The surface this binder covers is a stretch of β-strands and neighboring loops on an RHS repeat family protein from Pseudomonas. The binder, a 73-residue miniprotein, pairs one strand with the target's and lays two helices across hydrophobic side chains bordered by charged ones. All structures and outcomes here are computed predictions, and none has been confirmed by experiment.

Target sequence: MIQGIKRIVAIEGEPSPNCPSSNSTFTYDDQGLLTSKRDNNGNLTTYQYNARGLETSRTEAAGTPQARTITTDWHPSLFLPVQVSEPGRITRYQYDAEGRKTGETVTTR

Starting binder sequence: SLWRVRYIDDGVLKELIIKANADLDRKMKALYAEFEDVMTKGGPEMETDEFLRKNSDVMDRVLEVYKESLANQ

A model of the two together, with the target as the first chain:
Amino acid sequence: MIQGIKRIVAIEGEPSPNCPSSNSTFTYDDQGLLTSKRDNNGNLTTYQYNARGLETSRTEAAGTPQARTITTDWHPSLFLPVQVSEPGRITRYQYDAEGRKTGETVTTR
Amino acid sequence: SLWRVRYIDDGVLKELIIKANADLDRKMKALYAEFEDVMTKGGPEMETDEFLRKNSDVMDRVLEVYKESLANQ
Repeated sequence: MIQGIKRIVAIEGEPSPNCPSSNSTFTYDDQGLLTSKRDNNGNLTTYQYNARGLETSRTEAAGTPQARTITTDWHPSLFLPVQVSEPGRITRYQYDAEGRKTGETVTTR
Repeated sequence: SLWRVRYIDDGVLKELIIKANADLDRKMKALYAEFEDVMTKGGPEMETDEFLRKNSDVMDRVLEVYKESLANQ
């Protein structure tokens, strides 16, 4: 549990004659990291993290036949993605010793 | 317009009911949009500490709108 940090669980704006509703809900793990989001249209996104707290997976349209999972492999010590995998696409990133991006390779299937 | 916001503060679930006039409603809609942007960019684009701070910052600003709404009553 992280003290001094507030985390929004739900924001709900009631509809009015000239204002659409705004409704989003969120869940968190014990470290305060977002584990799910349900947006105003009811779309559910779920998230997973590694031990460093970096997002390794997100699944959009979770629980439906249209679910899409995006995974990320991370640089061992820096906040830099080294590979992002999507349905039909894998993107790999190259970096120099200072962490500057030197290249990018996209593989489609 | 009415807004309901639930949040966790020191492990305690709290709830606000905000009765917003037109000005406060515009502020709440802007904060809602900003928060959705923060939640979308979390993970690959944002370090965990930064994500948590931005989440909490949005909630602190919602609390300011709430306090302003009470002054209007």

Each binder variant is compared with the reference, the best design up to that point.

What happens when D10N and T40D alter a loop aspartate that grazes the target's N-terminus and a first-helix threonine whose backbone hydrogen-bonds to target Arg58? The variant ranks higher and becomes the reference. Asn10 remains peripheral, while Asp40 keeps the backbone bond and adds a salt bridge to target Lys37. That charge pairing is a plausible cause, though neither mutation is tested alone.

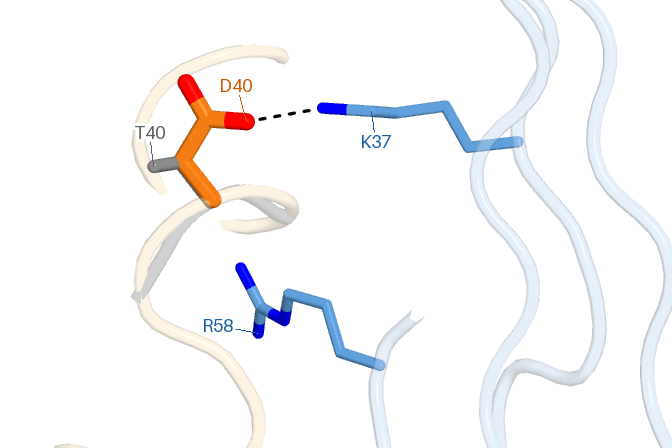
T40D beside target Lys37 and Arg58, with the old side chain gray, the new one orange and target residues blue. In every panel, a dashed line is a polar contact in that particular model; some don't hold up in repeat predictions, and the text doesn't count them.

How do D40W and E47W fare, replacing that aspartate and a loop glutamate resting on target Phe79? Together they rank lower. Trp47 reaches target Trp74, Phe79 and Pro81, but Trp40 finds no stable partner and the binder shifts. The added aromatic contact may not repay the lost polar bonds.

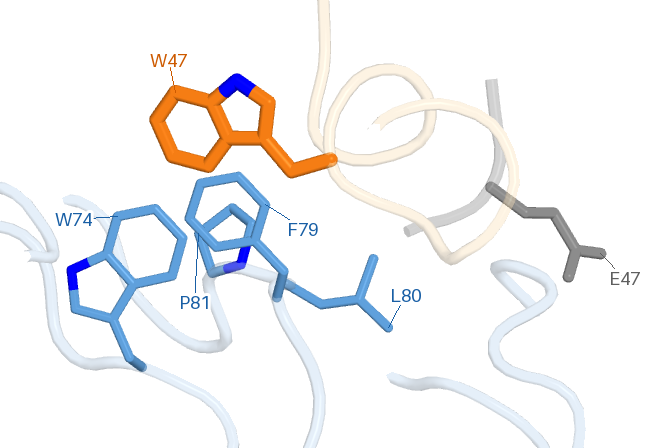
E47W near target Trp74, Phe79 and Pro81, with the reference overlaid on the variant's pose.

What does T48P do in the second helix, where threonine touches target Leu33 and hydrogen-bonds to the backbone of target Gly53? The ranking is about the same, and the reference stays. Proline only brushes both residues, suggesting that the threonine's contacts contribute little.

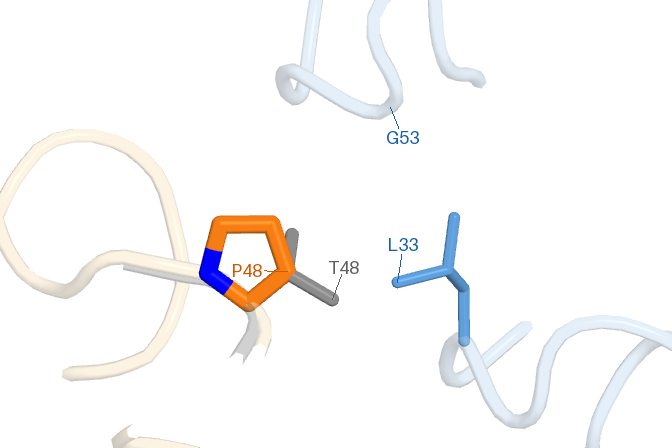
T48P beside target Leu33 and Gly53.

Binder Arg6 pairs its backbone with target Val9 and Ala10, and binder Met59 lies against target Lys6 and Ile8, so what follows from R6M with M59R? The pair is computed to be strongly unfavorable. No reliable pose emerges, leaving no contacts to interpret. Repulsion between the new arginine and target Lys6 is one possibility.

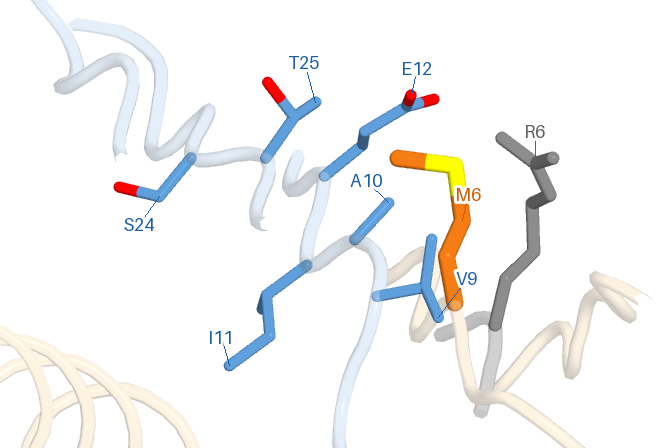
R6M overlaid on the reference pose, near target Val9, Ala10 and Glu12.

What about F35A, at a first-helix phenylalanine that contacts target Ile8, Ile11 and Phe26? It ranks higher and is carried forward. Alanine hardly reaches the isoleucines, but binder Leu13, Tyr32 and Phe51 gain contacts with target Val9, Asn23 and Tyr28, respectively. The ring may have crowded the interface and kept other side chains from settling.

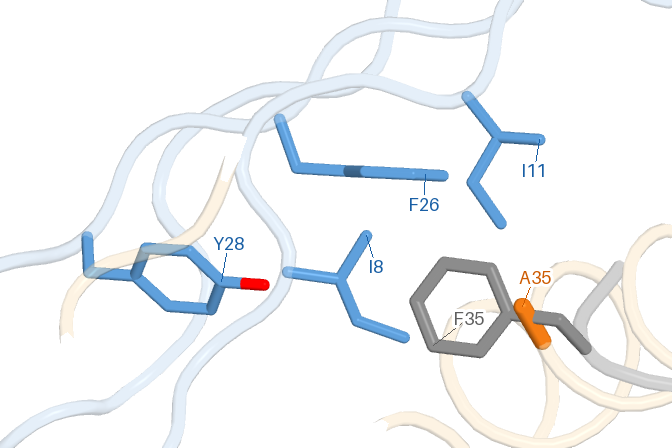
F35A among target Ile8, Ile11, Phe26 and Tyr28.

How does W3T compare, given that this first-strand tryptophan covers target Ile11, Gly13 and Ser22? It ranks far lower. Threonine makes only glancing contact, binder Leu2 loses a hydrogen bond to target Glu14, and binder Tyr32 leaves target Ser22 and Asn23. The broad indole probably fills the space over the glycine and supports its neighbors.

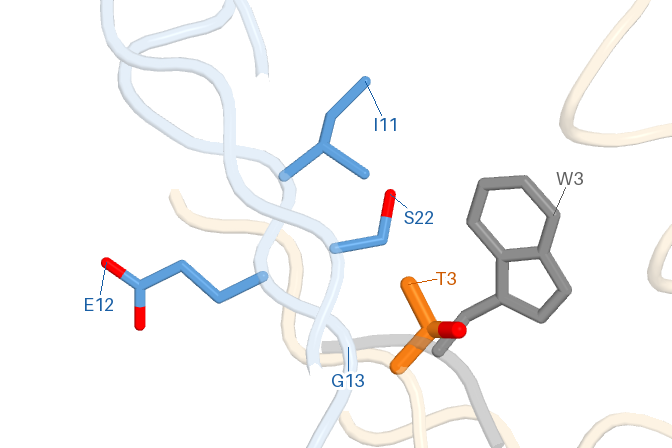
W3T facing target Ile11, Gly13 and Ser22.

Binder Asp60, in the second helix, forms a salt bridge with target Lys6, so what is the effect of D60L? It is computed to be roughly neutral and is not kept. Leucine leans on the lysine, while binder Asp9 takes over the salt bridge, perhaps compensating.

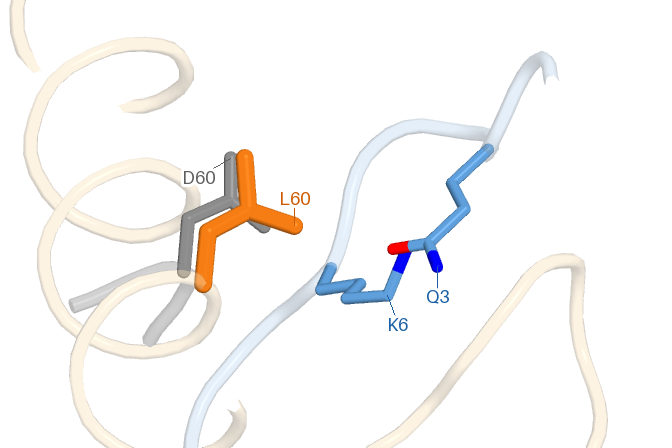
D60L near target Gln3 and Lys6.

What comes of I8P with Y32E, when the isoleucine pairs backbones with target Arg7 and touches Val9, and the tyrosine spans target Ile11 and Ser22 through Ser24, hydrogen-bonding to the last? The variant ranks far lower and cannot be placed with confidence. Proline lacks the amide hydrogen used in strand pairing, and glutamate lacks an aromatic face, so either could be responsible.

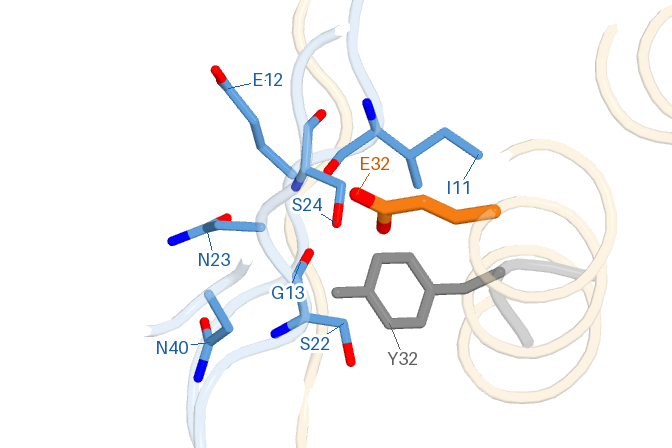
Y32E overlaid on the reference pose, near target Ile11, Ser22, Asn23 and Ser24.

Where do W3S and M39W lead, changing the strand tryptophan over target Gly13 and a first-helix methionine on target Phe26 and Leu34? The combination is computed to be unfavorable. Trp39 retains the methionine's partners and adds target Lys37 and Arg58, but Ser3 scarcely meets the target, and binder Tyr32 loses its hydrogen bond. Given W3T, the missing indole at position 3 is the likelier cause.

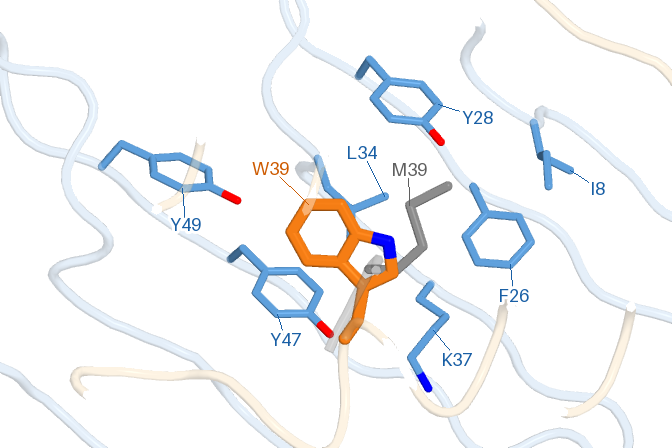
M39W among target Phe26, Leu34 and Lys37.

What if R4N replaces a strand arginine salt-bridged to target Glu12, while Y32R replaces the tyrosine bonded to target Ser24? The result ranks far lower. Asn4 keeps only the backbone pairing. Arg32 still reaches target Ile11 and Ser24, but hydrogen-bonds to the backbone of target Ser22 instead. The lost charge pair and the lost ring may both matter.

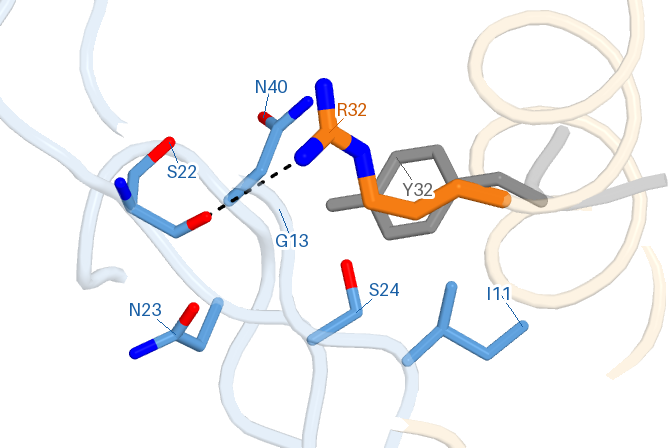
Y32R beside target Ile11, Ser22, Ser24 and Asn40.

How does E36L fare at a first-helix glutamate that hydrogen-bonds to target Ser24 and pairs with target Lys37? It ranks about level, so glutamate stays. Leucine rests on target Phe26, apparently an even trade of polar bonds for hydrophobic contact.

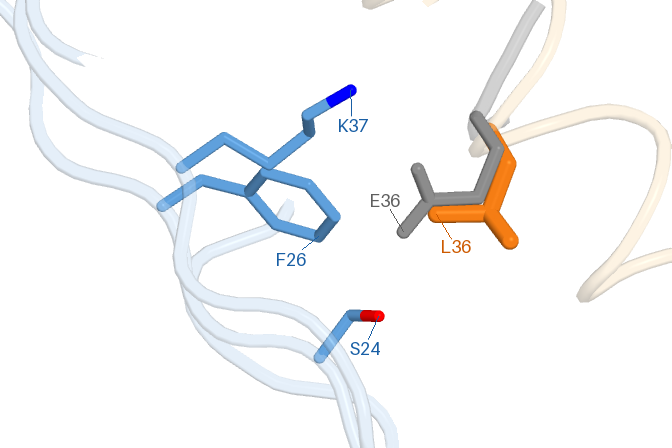
E36L near target Ser24, Phe26 and Lys37.

What does D40E change, lengthening the acid that engages target Lys37 by charge and target Arg58 through its backbone? The ranking hardly moves, and aspartate is retained. Glutamate forms salt bridges with both basic residues but also approaches target Glu60, whose like charge may cancel the gain.

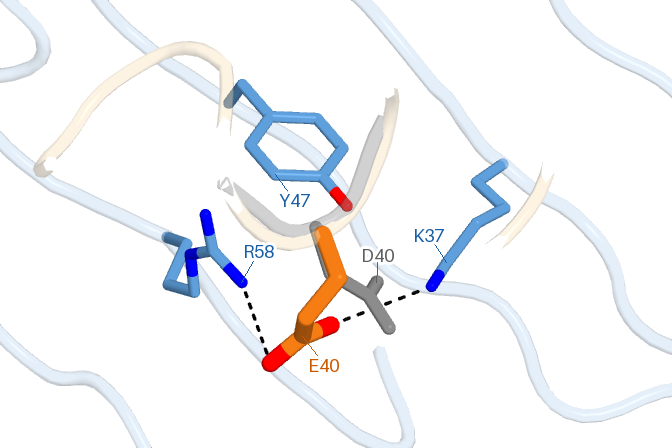
D40E beside target Lys37, Tyr47 and Arg58.

And D60A, which trims the aspartate paired with target Lys6? It ranks about the same, leaving the reference unchanged. Alanine makes no lasting contact with the target, while binder Lys29 meets target Cys19 elsewhere. As with D60L, this salt bridge appears dispensable.

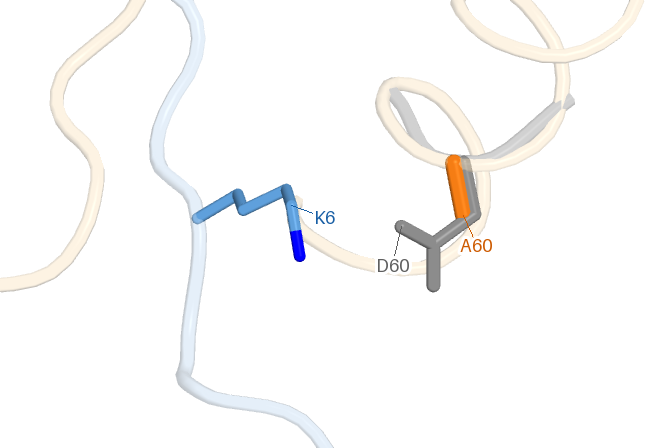
D60A beside target Lys6.

Binder Ser1 grazes target Glu14, and binder Ala35 grazes target Ile8 and Ile11, so how do S1H and A35W compare? They are computed to be strongly unfavorable. His1 stays marginal. Trp35 contacts target Ile8, Ala10, Ile11 and Phe26, while binder Tyr32 loses target Asn23 and binder Glu36 loses its salt bridge. Crowding would fit the F35A result, although the tryptophan is not tested separately.

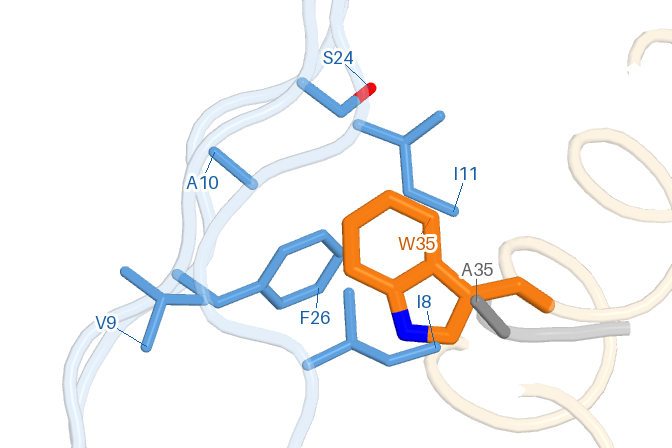
A35W among target Ile8, Ala10, Ile11 and Phe26.

What results from L2S with S56A, where the leucine pairs with target Glu14 and the serine touches target Ile5 and hydrogen-bonds to the backbone of target Lys6? The variant ranks alongside the reference and is set aside. Ser2 preserves the strand pairing, and Ala56 still touches the lysine without the hydrogen bonds. Neither original side chain seems essential.

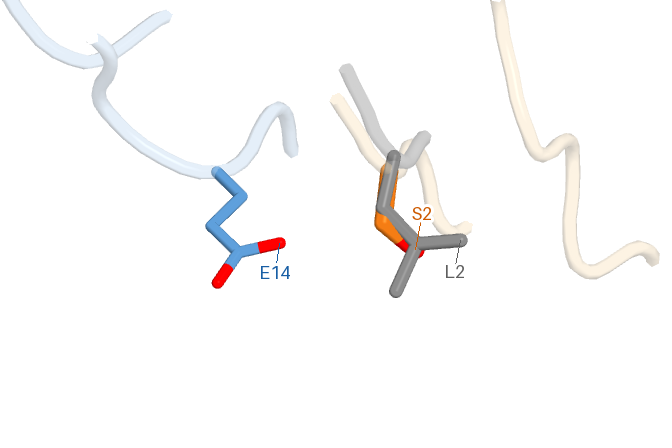
L2S next to target Glu14.

What happens with P44T, in the loop between the helices, where proline sits against target Glu55? It is computed to be favorable and joins the reference. Threonine touches target Glu55 and Trp74, and binder Gly43 gains a backbone hydrogen bond to that glutamate. Releasing proline's constraint may let the loop fit more closely.

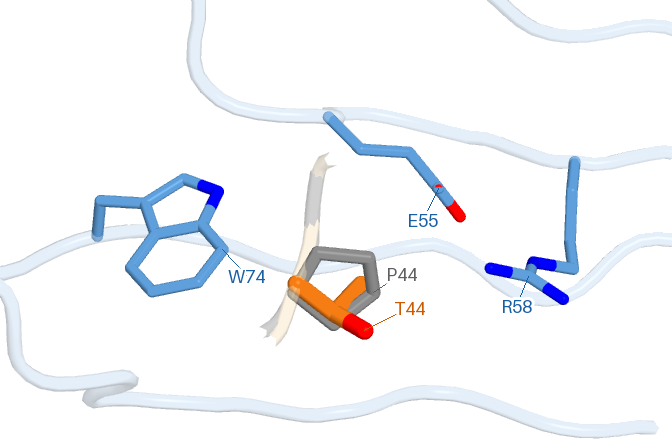
P44T near target Glu55, Arg58 and Trp74.

How do E47G and T48P fare, replacing the loop glutamate on target Phe79 and the helix threonine on target Leu33? They are computed to be about neutral and are not kept. Gly47 only skims the phenylalanine, and Pro48 rests against target Gly53, suggesting a tolerant part of the interface.

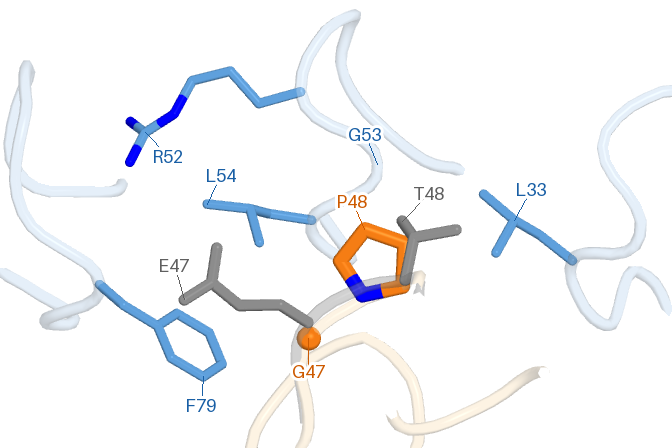
E47G and T48P near target Leu33, Gly53 and Phe79.

The best design overall carries D10N, F35A, T40D and P44T. It ranks far higher than the start, and its interface is predicted with confidence.

Final binder sequence: SLWRVRYIDNGVLKELIIKANADLDRKMKALYAEAEDVMDKGGTEMETDEFLRKNSDVMDRVLEVYKESLANQ

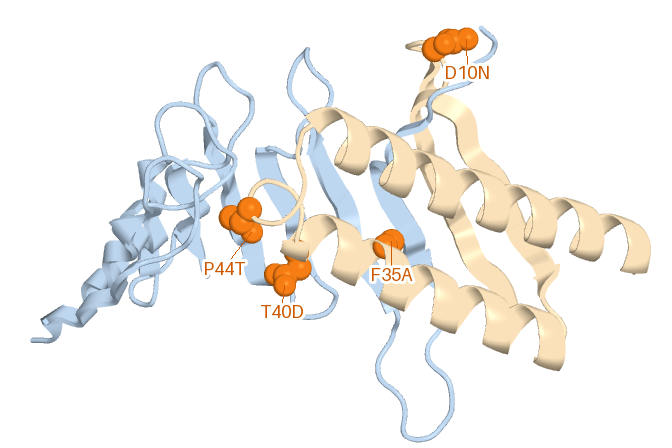
The final complex, with the target pale blue, the binder pale orange and the side chains that differ from the start as orange spheres.

Against this target, the predictions favor a binder strand whose positions 2, 4, 6 and 8 pair backbones with the stretch from target Arg7 to Glu14. Binder Trp3, a broad aromatic over target Ile11, Gly13 and Ser22, has the clearest support. Binder Tyr32 beside it, Arg4 and Arg6 near target Glu12, and hydrophobic Ile8 and Met59 also look worth keeping, though each changes only alongside another mutation.

Elsewhere on the binder, the predictions favor a small side chain at 35, an acid at 40 facing target Lys37 and Arg58, and threonine over proline at 44. Positions 2, 36, 47, 48, 56 and 60 tolerate some substitution. The changes to avoid are a small residue at 3 and, judging from paired mutations, a bulky ring at 35 or 40, proline in the pairing strand, or a charge at 32 or 59.